# A nanobody against a bacterial hydrogenase maturation protease

Target, hydrogenase maturation protease: MKTIIIGLGNPILSDDSVGIKVARKIKERVKSQANISIDIIEAYAGGIRLMDELVGYDRAFIVDAMVTKDNTPGAIRSLSFSDLISTRNMVCAHDMNLPTAIEMGRMLGMRLPSEIRIWGIEAADVETFGEELTEDVAKAVPLAVERVMDELRNEGRQL

Starting nanobody, numbered sequentially along the chain: QVQLQESGGGLVQPGGSLTLSCAASGYTSNIIFIGWFRQAPGKENEGVAAILMRDGSATYADSVKGRFTISRDNAKDTVYLRMNSLKPEDTAIYYCASYAWDDDIGRLDYYWGQGTQVTVSS

Here is the predicted structure of the unmutated complex.
Amino acid sequence: MKTIIIGLGNPILSDDSVGIKVARKIKERVKSQANISIDIIEAYAGGIRLMDELVGYDRAFIVDAMVTKDNTPGAIRSLSFSDLISTRNMVCAHDMNLPTAIEMGRMLGMRLPSEIRIWGIEAADVETFGEELTEDVAKAVPLAVERVMDELRNEGRQL
Amino acid sequence: QVQLQESGGGLVQPGGSLTLSCAASGYTSNIIFIGWFRQAPGKENEGVAAILMRDGSATYADSVKGRFTISRDNAKDTVYLRMNSLKPEDTAIYYCASYAWDDDIGRLDYYWGQGTQVTVSS
């Protein structure tokens, strides 16, 4: 079983970098565990380009910033692939069409994951030029790392 | 119900080019993407290229990437497959299909054209 973890975002737009920072922390965490065979990457575009990164994997875990009407910076929400098909107001900031891109890739014979999990972290600021997270979003990073690692252990016991 | 009509198939020499057309008519507003598929003799049907109707984004099977281009004409609801550098392996019946919401079964599904033959031979 092959797993990819993707931190999605823009590294120079404040909280839009939160997924990238979570992926970097997970990479540090698993670096000390020589038996873990997981690919961890940063991605900067959604849709078809994000789908291309999933080719050849059985599972994909994606972490991204999100903006909702609730305006609760730092809140972490877990979505399955089926939730993305059915929802309109709880989507990650970068990829409104990932389910469609996956169907297009599958029709073209690409080997794409059967399991896709997305964690969205509510952002306070995705417009200011800078690499720093706002306070509440920064506090969410270690929590998001633990949630992704827990899911990895629970479903990837073949690690 | 969507109706799809392919045209533009034919016989071409290796290294040659063809452009296929897929004209969509009927209830086209629910189409998510239109794709081209092909079936060679003795082989399973395979996807070749697809174009998203919302923004024109396209993707391709590895076997045709760099040689084939999918595009559309919004004014006529027509999708094109420009095939360059054709190889004998590209010989197949080519089908266009739409991926669209089907009110009768309550889900997304494919609607298929009748197909057009492409033969690459010297």

All structures and effects described here were computed, and none was measured by experiment.

## CDR2 and the surface around target Ile48

Once S57D was introduced in step 1, the nanobody became a much tighter binder in the prediction. Ser57, in CDR2, had only grazed the target's Ile48, while Asp57 also brushed target Arg49 and Met104. A negative charge near the arginine may have helped, but no salt bridge appeared, and such light contacts do not explain the size of the gain. This design became the template, the best so far and the basis for further replacements.

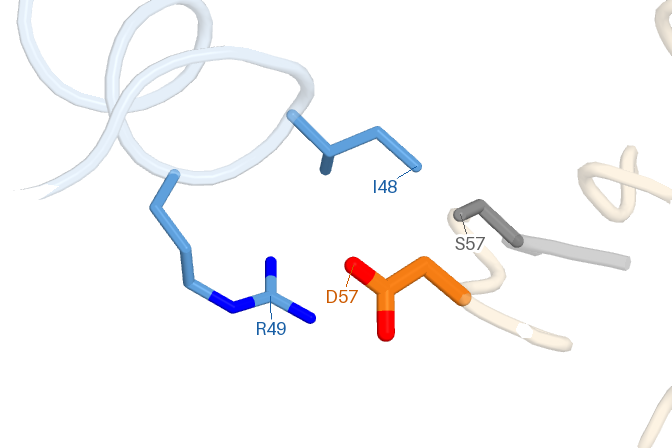
S57D beside target Ile48 and Arg49, with the old side chain in gray, the new one in orange and the target's residues in blue. Only one of the repeated predictions is pictured each time, with dashes for its possible hydrogen bonds; the text follows the consensus of the predictions, so the two can differ.

In step 2, T59W greatly weakened the predicted interaction. Thr59 in CDR2 had rested against the target's Ile48, Met104 and Leu108, and the tryptophan traded Met104 for Met110. New contacts formed elsewhere, but the backbone hydrogen bond from the binder's Gly47 to target Met107 disappeared, as did the contact of its Phe33 with target Thr100. The bulky ring probably shifted the binder's seating.

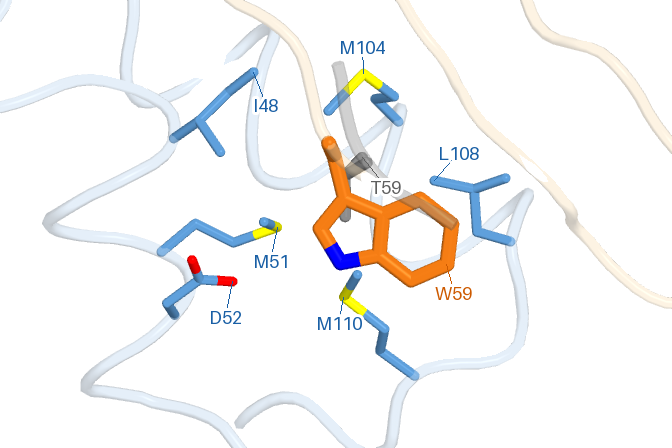
T59W with target Ile48, Met51, Asp52, Met104, Leu108 and Met110.

The binder bearing A58V+L108D, in step 3, was predicted to engage the target far less tightly than the template. Its Ala58 in CDR2 had only skimmed target Ile48, and its Leu108 in CDR3 had made no lasting contact. The variant could not be placed reliably on the target, so the contacts offered no explanation.

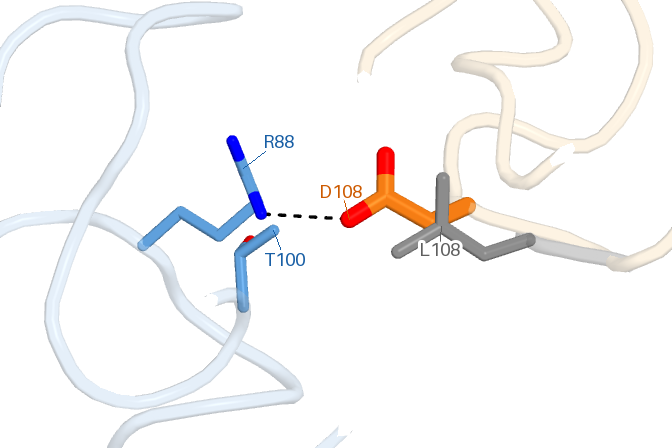
The binder's L108D with target Arg88 and Thr100.

When introduced in step 4, L52I+L108P improved predicted binding. Ile52 in CDR2 kept the leucine's contacts with target Ile48 and Met104 and added Thr100. Pro108 lightly touched target Ile85, and the binder's Asp103 gained a salt bridge with target Arg88. The branched isoleucine may have fitted better, or the proline may have steadied CDR3. Both were carried into the template.

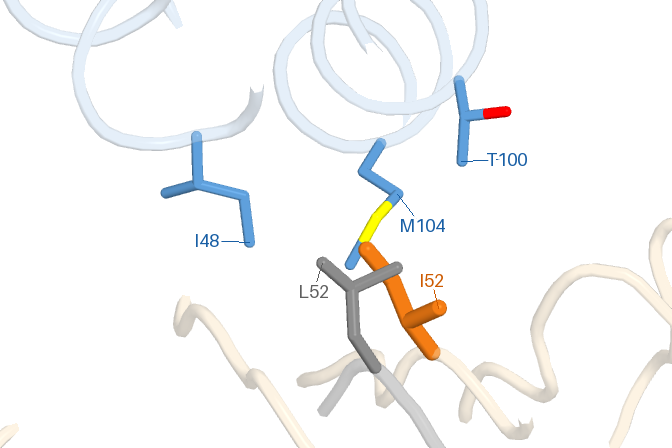
L52I with target Ile48, Thr100 and Met104.

## CDR1 and the helix around target Met104

With F33A in step 5, the nanobody became a far weaker predicted binder. Phe33 in CDR1 had lain across Thr100, Glu103, Met104 and Met107 on one face of a target helix. Alanine, with only a methyl group, presumably left that face uncovered, and no dependable binding pose emerged.

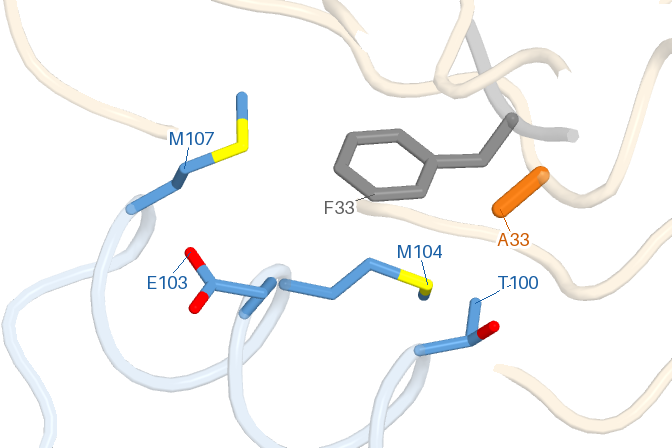
F33A with target Thr100, Glu103, Met104 and Met107.

In step 6, F33Y+R54Q sharply weakened the modelled interaction. Of the phenylalanine's partners on the target, Tyr33 retained only Met104, and Gln54 in CDR2 gave up the arginine's slight contact with target Asn97. The binder's Ala50 and Thr59 also lost their hold on target Met107 and Met104, respectively. The added hydroxyl may have suited this largely nonpolar site poorly, although the pairing left the cause open.

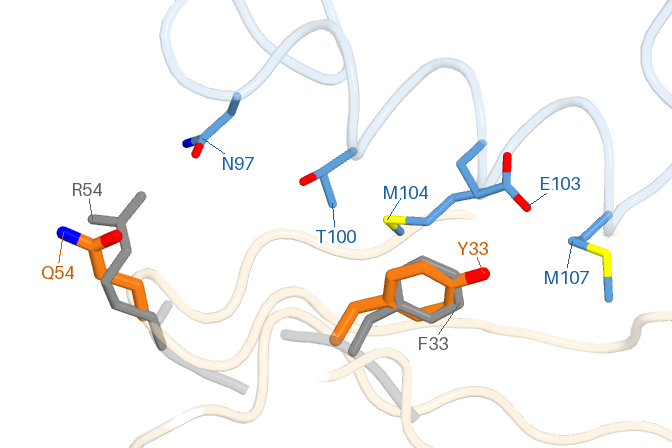
F33Y+R54Q with target Asn97, Thr100, Glu103, Met104 and Met107.

The binder bearing F33Y+A58L, in step 7, was expected to engage the target much less tightly than the template. It found no convincing pose, so neither Phe33's helix contacts nor Ala58's brush with target Ile48 had a counterpart to inspect. The tyrosine was again suspect, but the larger residue at 58 could also have interfered.

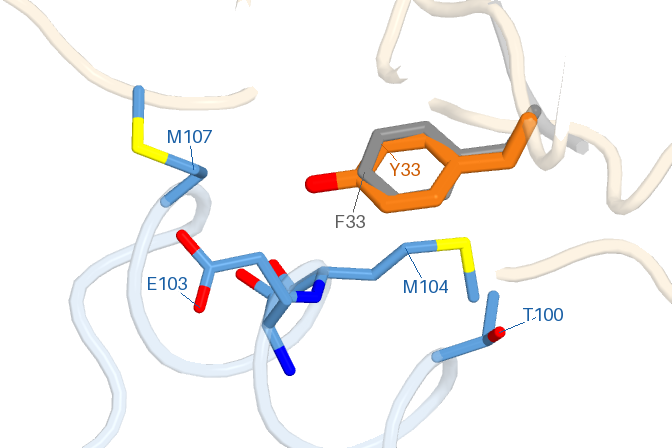
F33Y with target Thr100, Glu103, Met104 and Met107.

Introduced alone in step 8, F33R severely impaired predicted binding, and the complex could not be modelled with confidence. Although target Glu103 offered an opposite charge, a flexible, charged side chain was probably a poor substitute for a flat ring against the target's methionines.

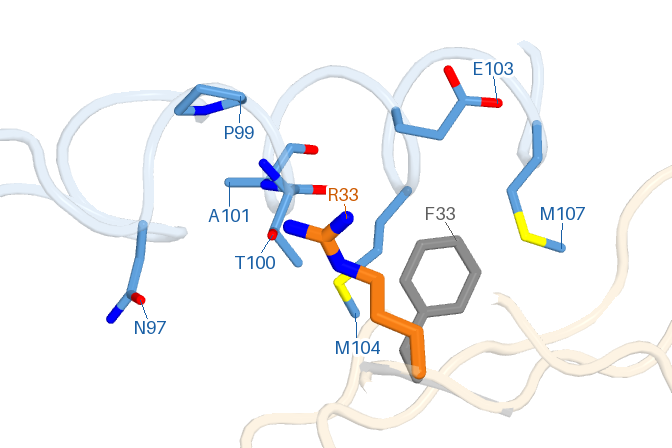
F33R laid onto the template's pose, with target Asn97, Pro99, Thr100, Ala101, Glu103, Met104 and Met107.

Once I32V+D103E was introduced in step 9, the nanobody was predicted to bind about as tightly as before. Val32 in CDR1 met target Thr100 as the isoleucine had, and the binder's new Glu103 in CDR3 preserved the salt bridge with target Arg88. These conservative replacements kept the existing chemistry, and the template stayed as it was.

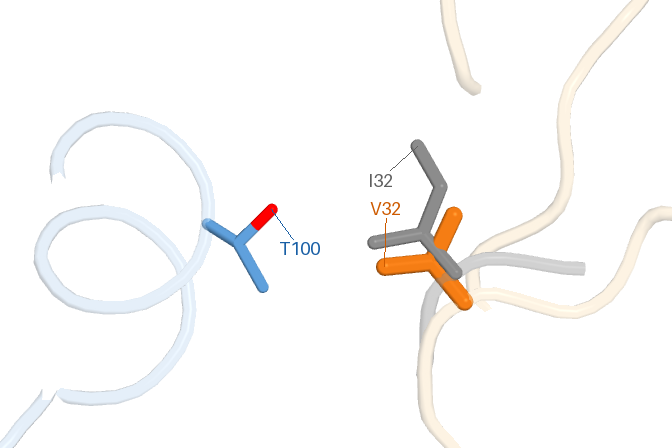
I32V with target Thr100.

## CDR2 and CDR3 around target Thr100, Glu103 and Arg88

In step 10, I52F+Y110F greatly weakened the computed interaction. Phe52 kept the isoleucine's partners and added target Ala101. In CDR3, Tyr110 had leaned on target Glu103 and hydrogen-bonded to it, whereas Phe110, lacking the hydroxyl, lay against target Met107. The binder's Phe33 also lost contact with that glutamate. The missing bond, crowding at 52, or both may have been responsible.

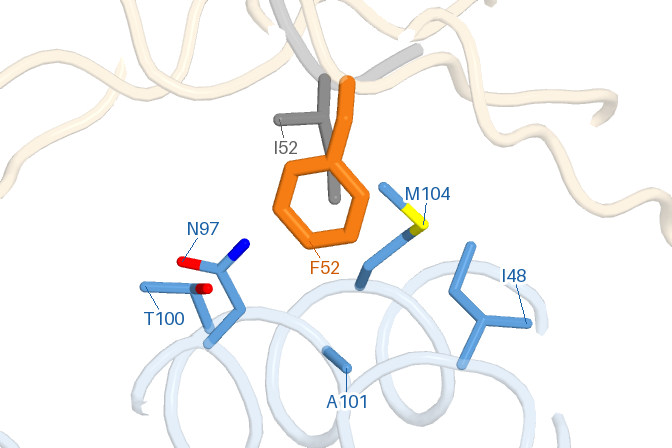
I52F with target Ile48, Asn97, Thr100, Ala101 and Met104.

The binder bearing F33N+I52F, in step 11, engaged the target far less tightly than the template in the prediction. Phe33 and Ile52 had shared target Thr100 and Met104, so a small polar amide and a larger ring altered the same patch together. No trustworthy pose resulted, as with the other replacements at 33 that removed the aromatic ring.

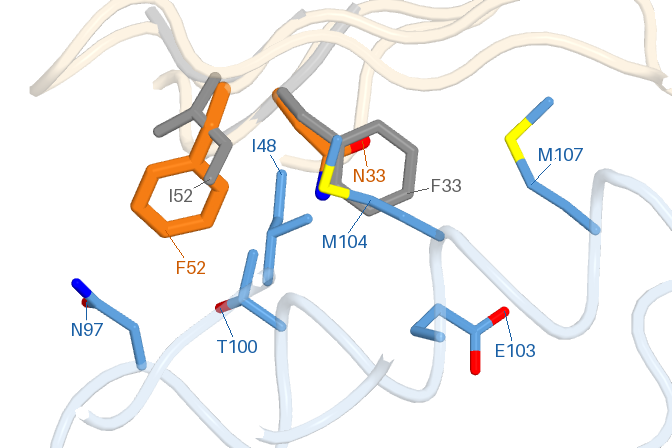
F33N+I52F laid onto the template's pose, with target Ile48, Asn97, Thr100, Glu103, Met104 and Met107.

When introduced in step 12, D57S+P108S strongly impaired predicted binding. The binder's Asp57 had by then settled against target Ile48, while the restored serine only grazed Ile48 and Met104. Ser108 lost the proline's light touch on target Ile85. The result agreed with the preference for aspartate in step 1, though a looser CDR3 may have contributed.

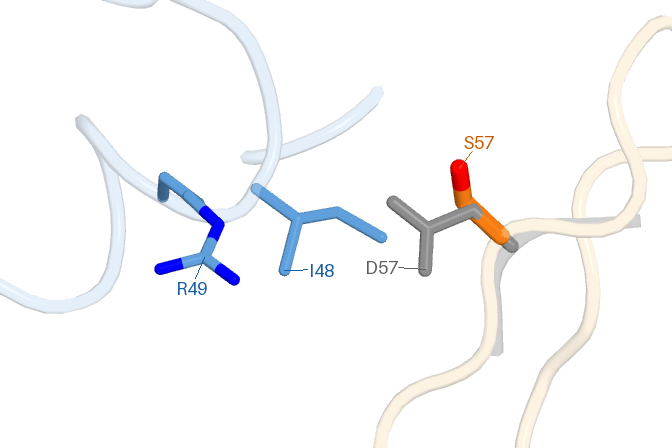
D57S with target Ile48 and Arg49.

With W101L+Y110F in step 13, the nanobody became a much weaker binder in the model. Trp101 in CDR3 had lain against target Arg88, which the leucine hardly reached, and the salt bridge from the binder's Asp103 to that arginine vanished. Phe110 again exchanged target Glu103 for Met107. Aromatic rings pair well with arginine, so the tryptophan may have helped hold it in place.

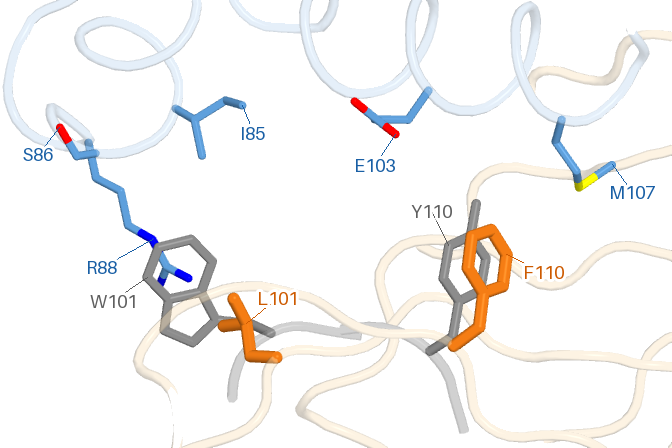
W101L+Y110F with target Ile85, Ser86, Arg88, Glu103 and Met107.

In step 14, Y99K+D103S weakened the predicted interaction by a large margin. Lys99 in CDR3 kept the tyrosine's contact with target Glu103 and added a salt bridge to it. However, the binder's Ser103 could not maintain the bridge to target Arg88, and its Trp101 lost that arginine too. The new ion pair apparently did not make up for the combined loss of the ring and the Arg88 contacts.

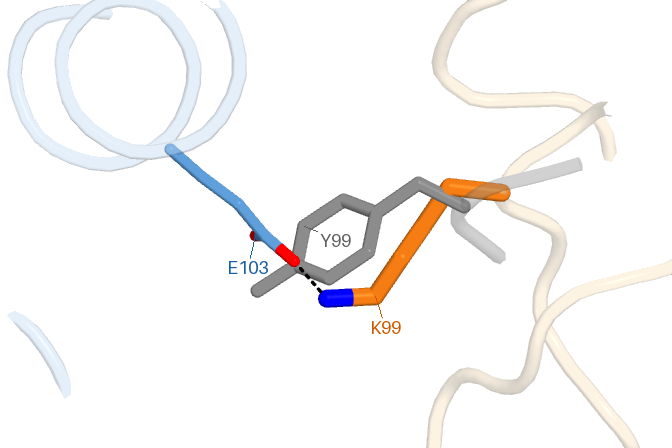
Y99K with target Glu103.

The binder bearing Y99H+P108Q, in step 15, was computed to engage the target far less tightly than the template. Its Tyr99 had rested on target Glu103, and its Pro108 had brushed target Ile85. A smaller, more polar ring and a more flexible backbone might each have unsettled CDR3, but the pose was too uncertain to tell.

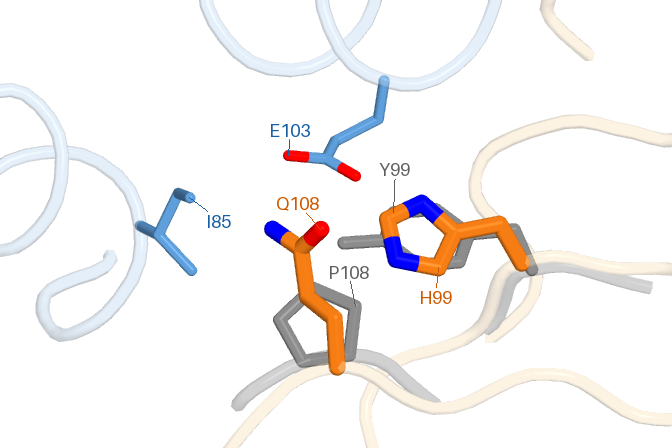
Y99H+P108Q with target Ile85 and Glu103.

When introduced in step 16, W101Y+Y110F greatly impaired modelled binding. Tyr101 still lay against target Arg88, as the tryptophan had, while Phe110 lost target Glu103 and only skimmed Met107. Every variant with Y110F had lost that hydrogen bond and fared badly, which suggested that the hydroxyl mattered, although it was never removed on its own.

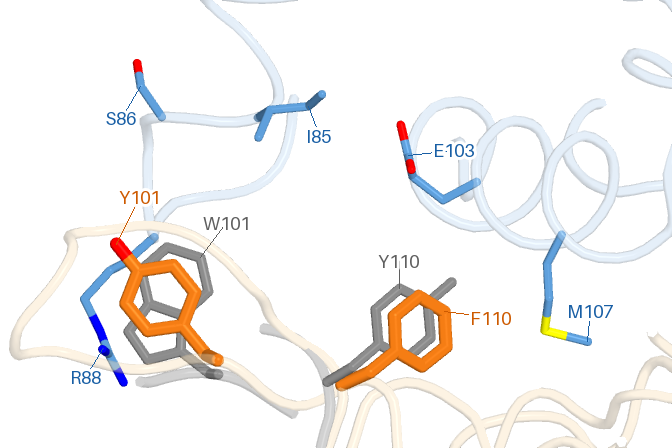
W101Y+Y110F with target Ile85, Ser86, Arg88, Glu103 and Met107.

## The surfaces near target Met51 and Met90

Once T59L+Y99W was introduced in step 17, the nanobody became a tighter predicted binder. Leu59 kept the threonine's contacts with target Met104 and Leu108 and extended to Met51 and Met110. Trp99 added target Ile85 and Thr100 to the tyrosine's contact with Glu103, and the binder's Pro108 settled more closely on Ile85. Both replacements offered more nonpolar surface, and leucine seemed to fit at 59 where tryptophan had been too bulky. The pair entered the template together, with their separate contributions unknown.

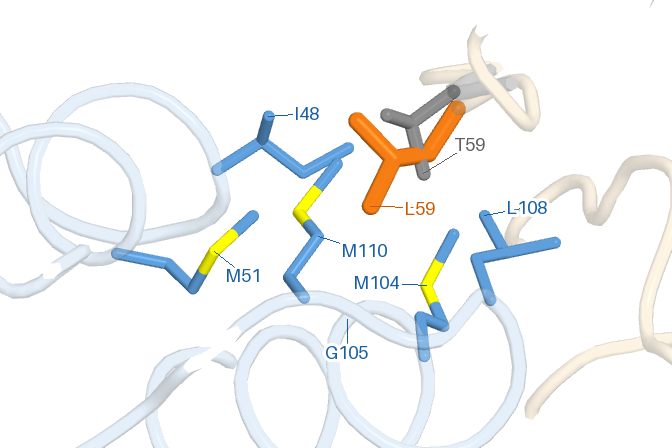
T59L with target Ile48, Met51, Met104, Gly105, Leu108 and Met110.

In step 18, I32Y+R54T strengthened the predicted interaction. Tyr32 kept the isoleucine's contact with target Thr100, reached Met90 and hydrogen-bonded to the backbone of Arg88. Thr54 preserved a hydrogen bond to target Asn97 that Arg54 made in this template. The binder's Ile52 gained contacts with target Ile48 and Asn97, and its Trp101 with Thr87, while its Gly47 lost the backbone bond to target Met107. The tyrosine's reach into the target loop was a plausible source of the gain, but it was not tested alone. Both replacements were kept.

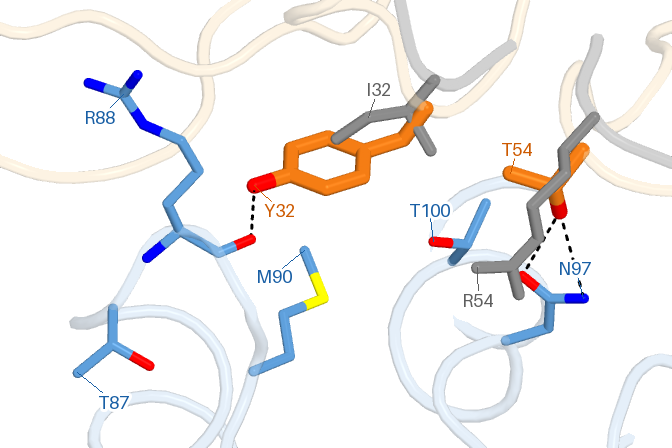
I32Y+R54T with target Thr87, Arg88, Met90, Asn97 and Thr100.

## What the predictions favored at this interface

The best design carried I32Y+L52I+R54T+S57D+T59L+Y99W+L108P. It had a confidently modelled interface and was predicted to bind far more tightly than the starting nanobody.

Its sequence: QVQLQESGGGLVQPGGSLTLSCAASGYTSNIYFIGWFRQAPGKENEGVAAIIMTDGDALYADSVKGRFTISRDNAKDTVYLRMNSLKPEDTAIYYCASWAWDDDIGRPDYYWGQGTQVTVSS

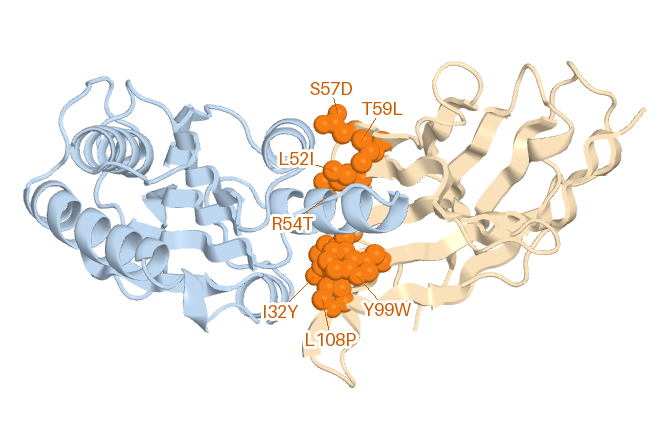
The whole final complex, with the target in pale blue, the binder in pale orange and the side chains that differ from the start as orange spheres.

The predictions favored close, nonpolar coverage of the target helix bearing Thr100, Met104 and Met107. The binder's Phe33 was central and had no successful substitute, with Ala50 and framework Phe37 alongside it. Medium-sized aliphatic side chains, Ile52 and Leu59, extended the coverage to target Ile48 and Met51, and Trp99 spread it toward Met90.

At the target's polar groups, the favored binders offered a tyrosine at 110 for Glu103, an acid at 103 and a tryptophan at 101 for Arg88, and a tyrosine at 32 for that arginine's backbone. The binder's Thr54 and Asp55 hydrogen-bonded to target Asn97. Aspartate at 57 gave a large predicted gain on its own, and proline at 108 sat against target Ile85.

The predictions argued most directly against alanine or arginine at binder position 33 and tryptophan at 59. On the evidence of paired replacements only, they also disfavored tyrosine or asparagine at 33, phenylalanine at 52, larger residues at 58, lysine or histidine at 99, polar residues at 108, and loss of the contacts with target Glu103 or Arg88.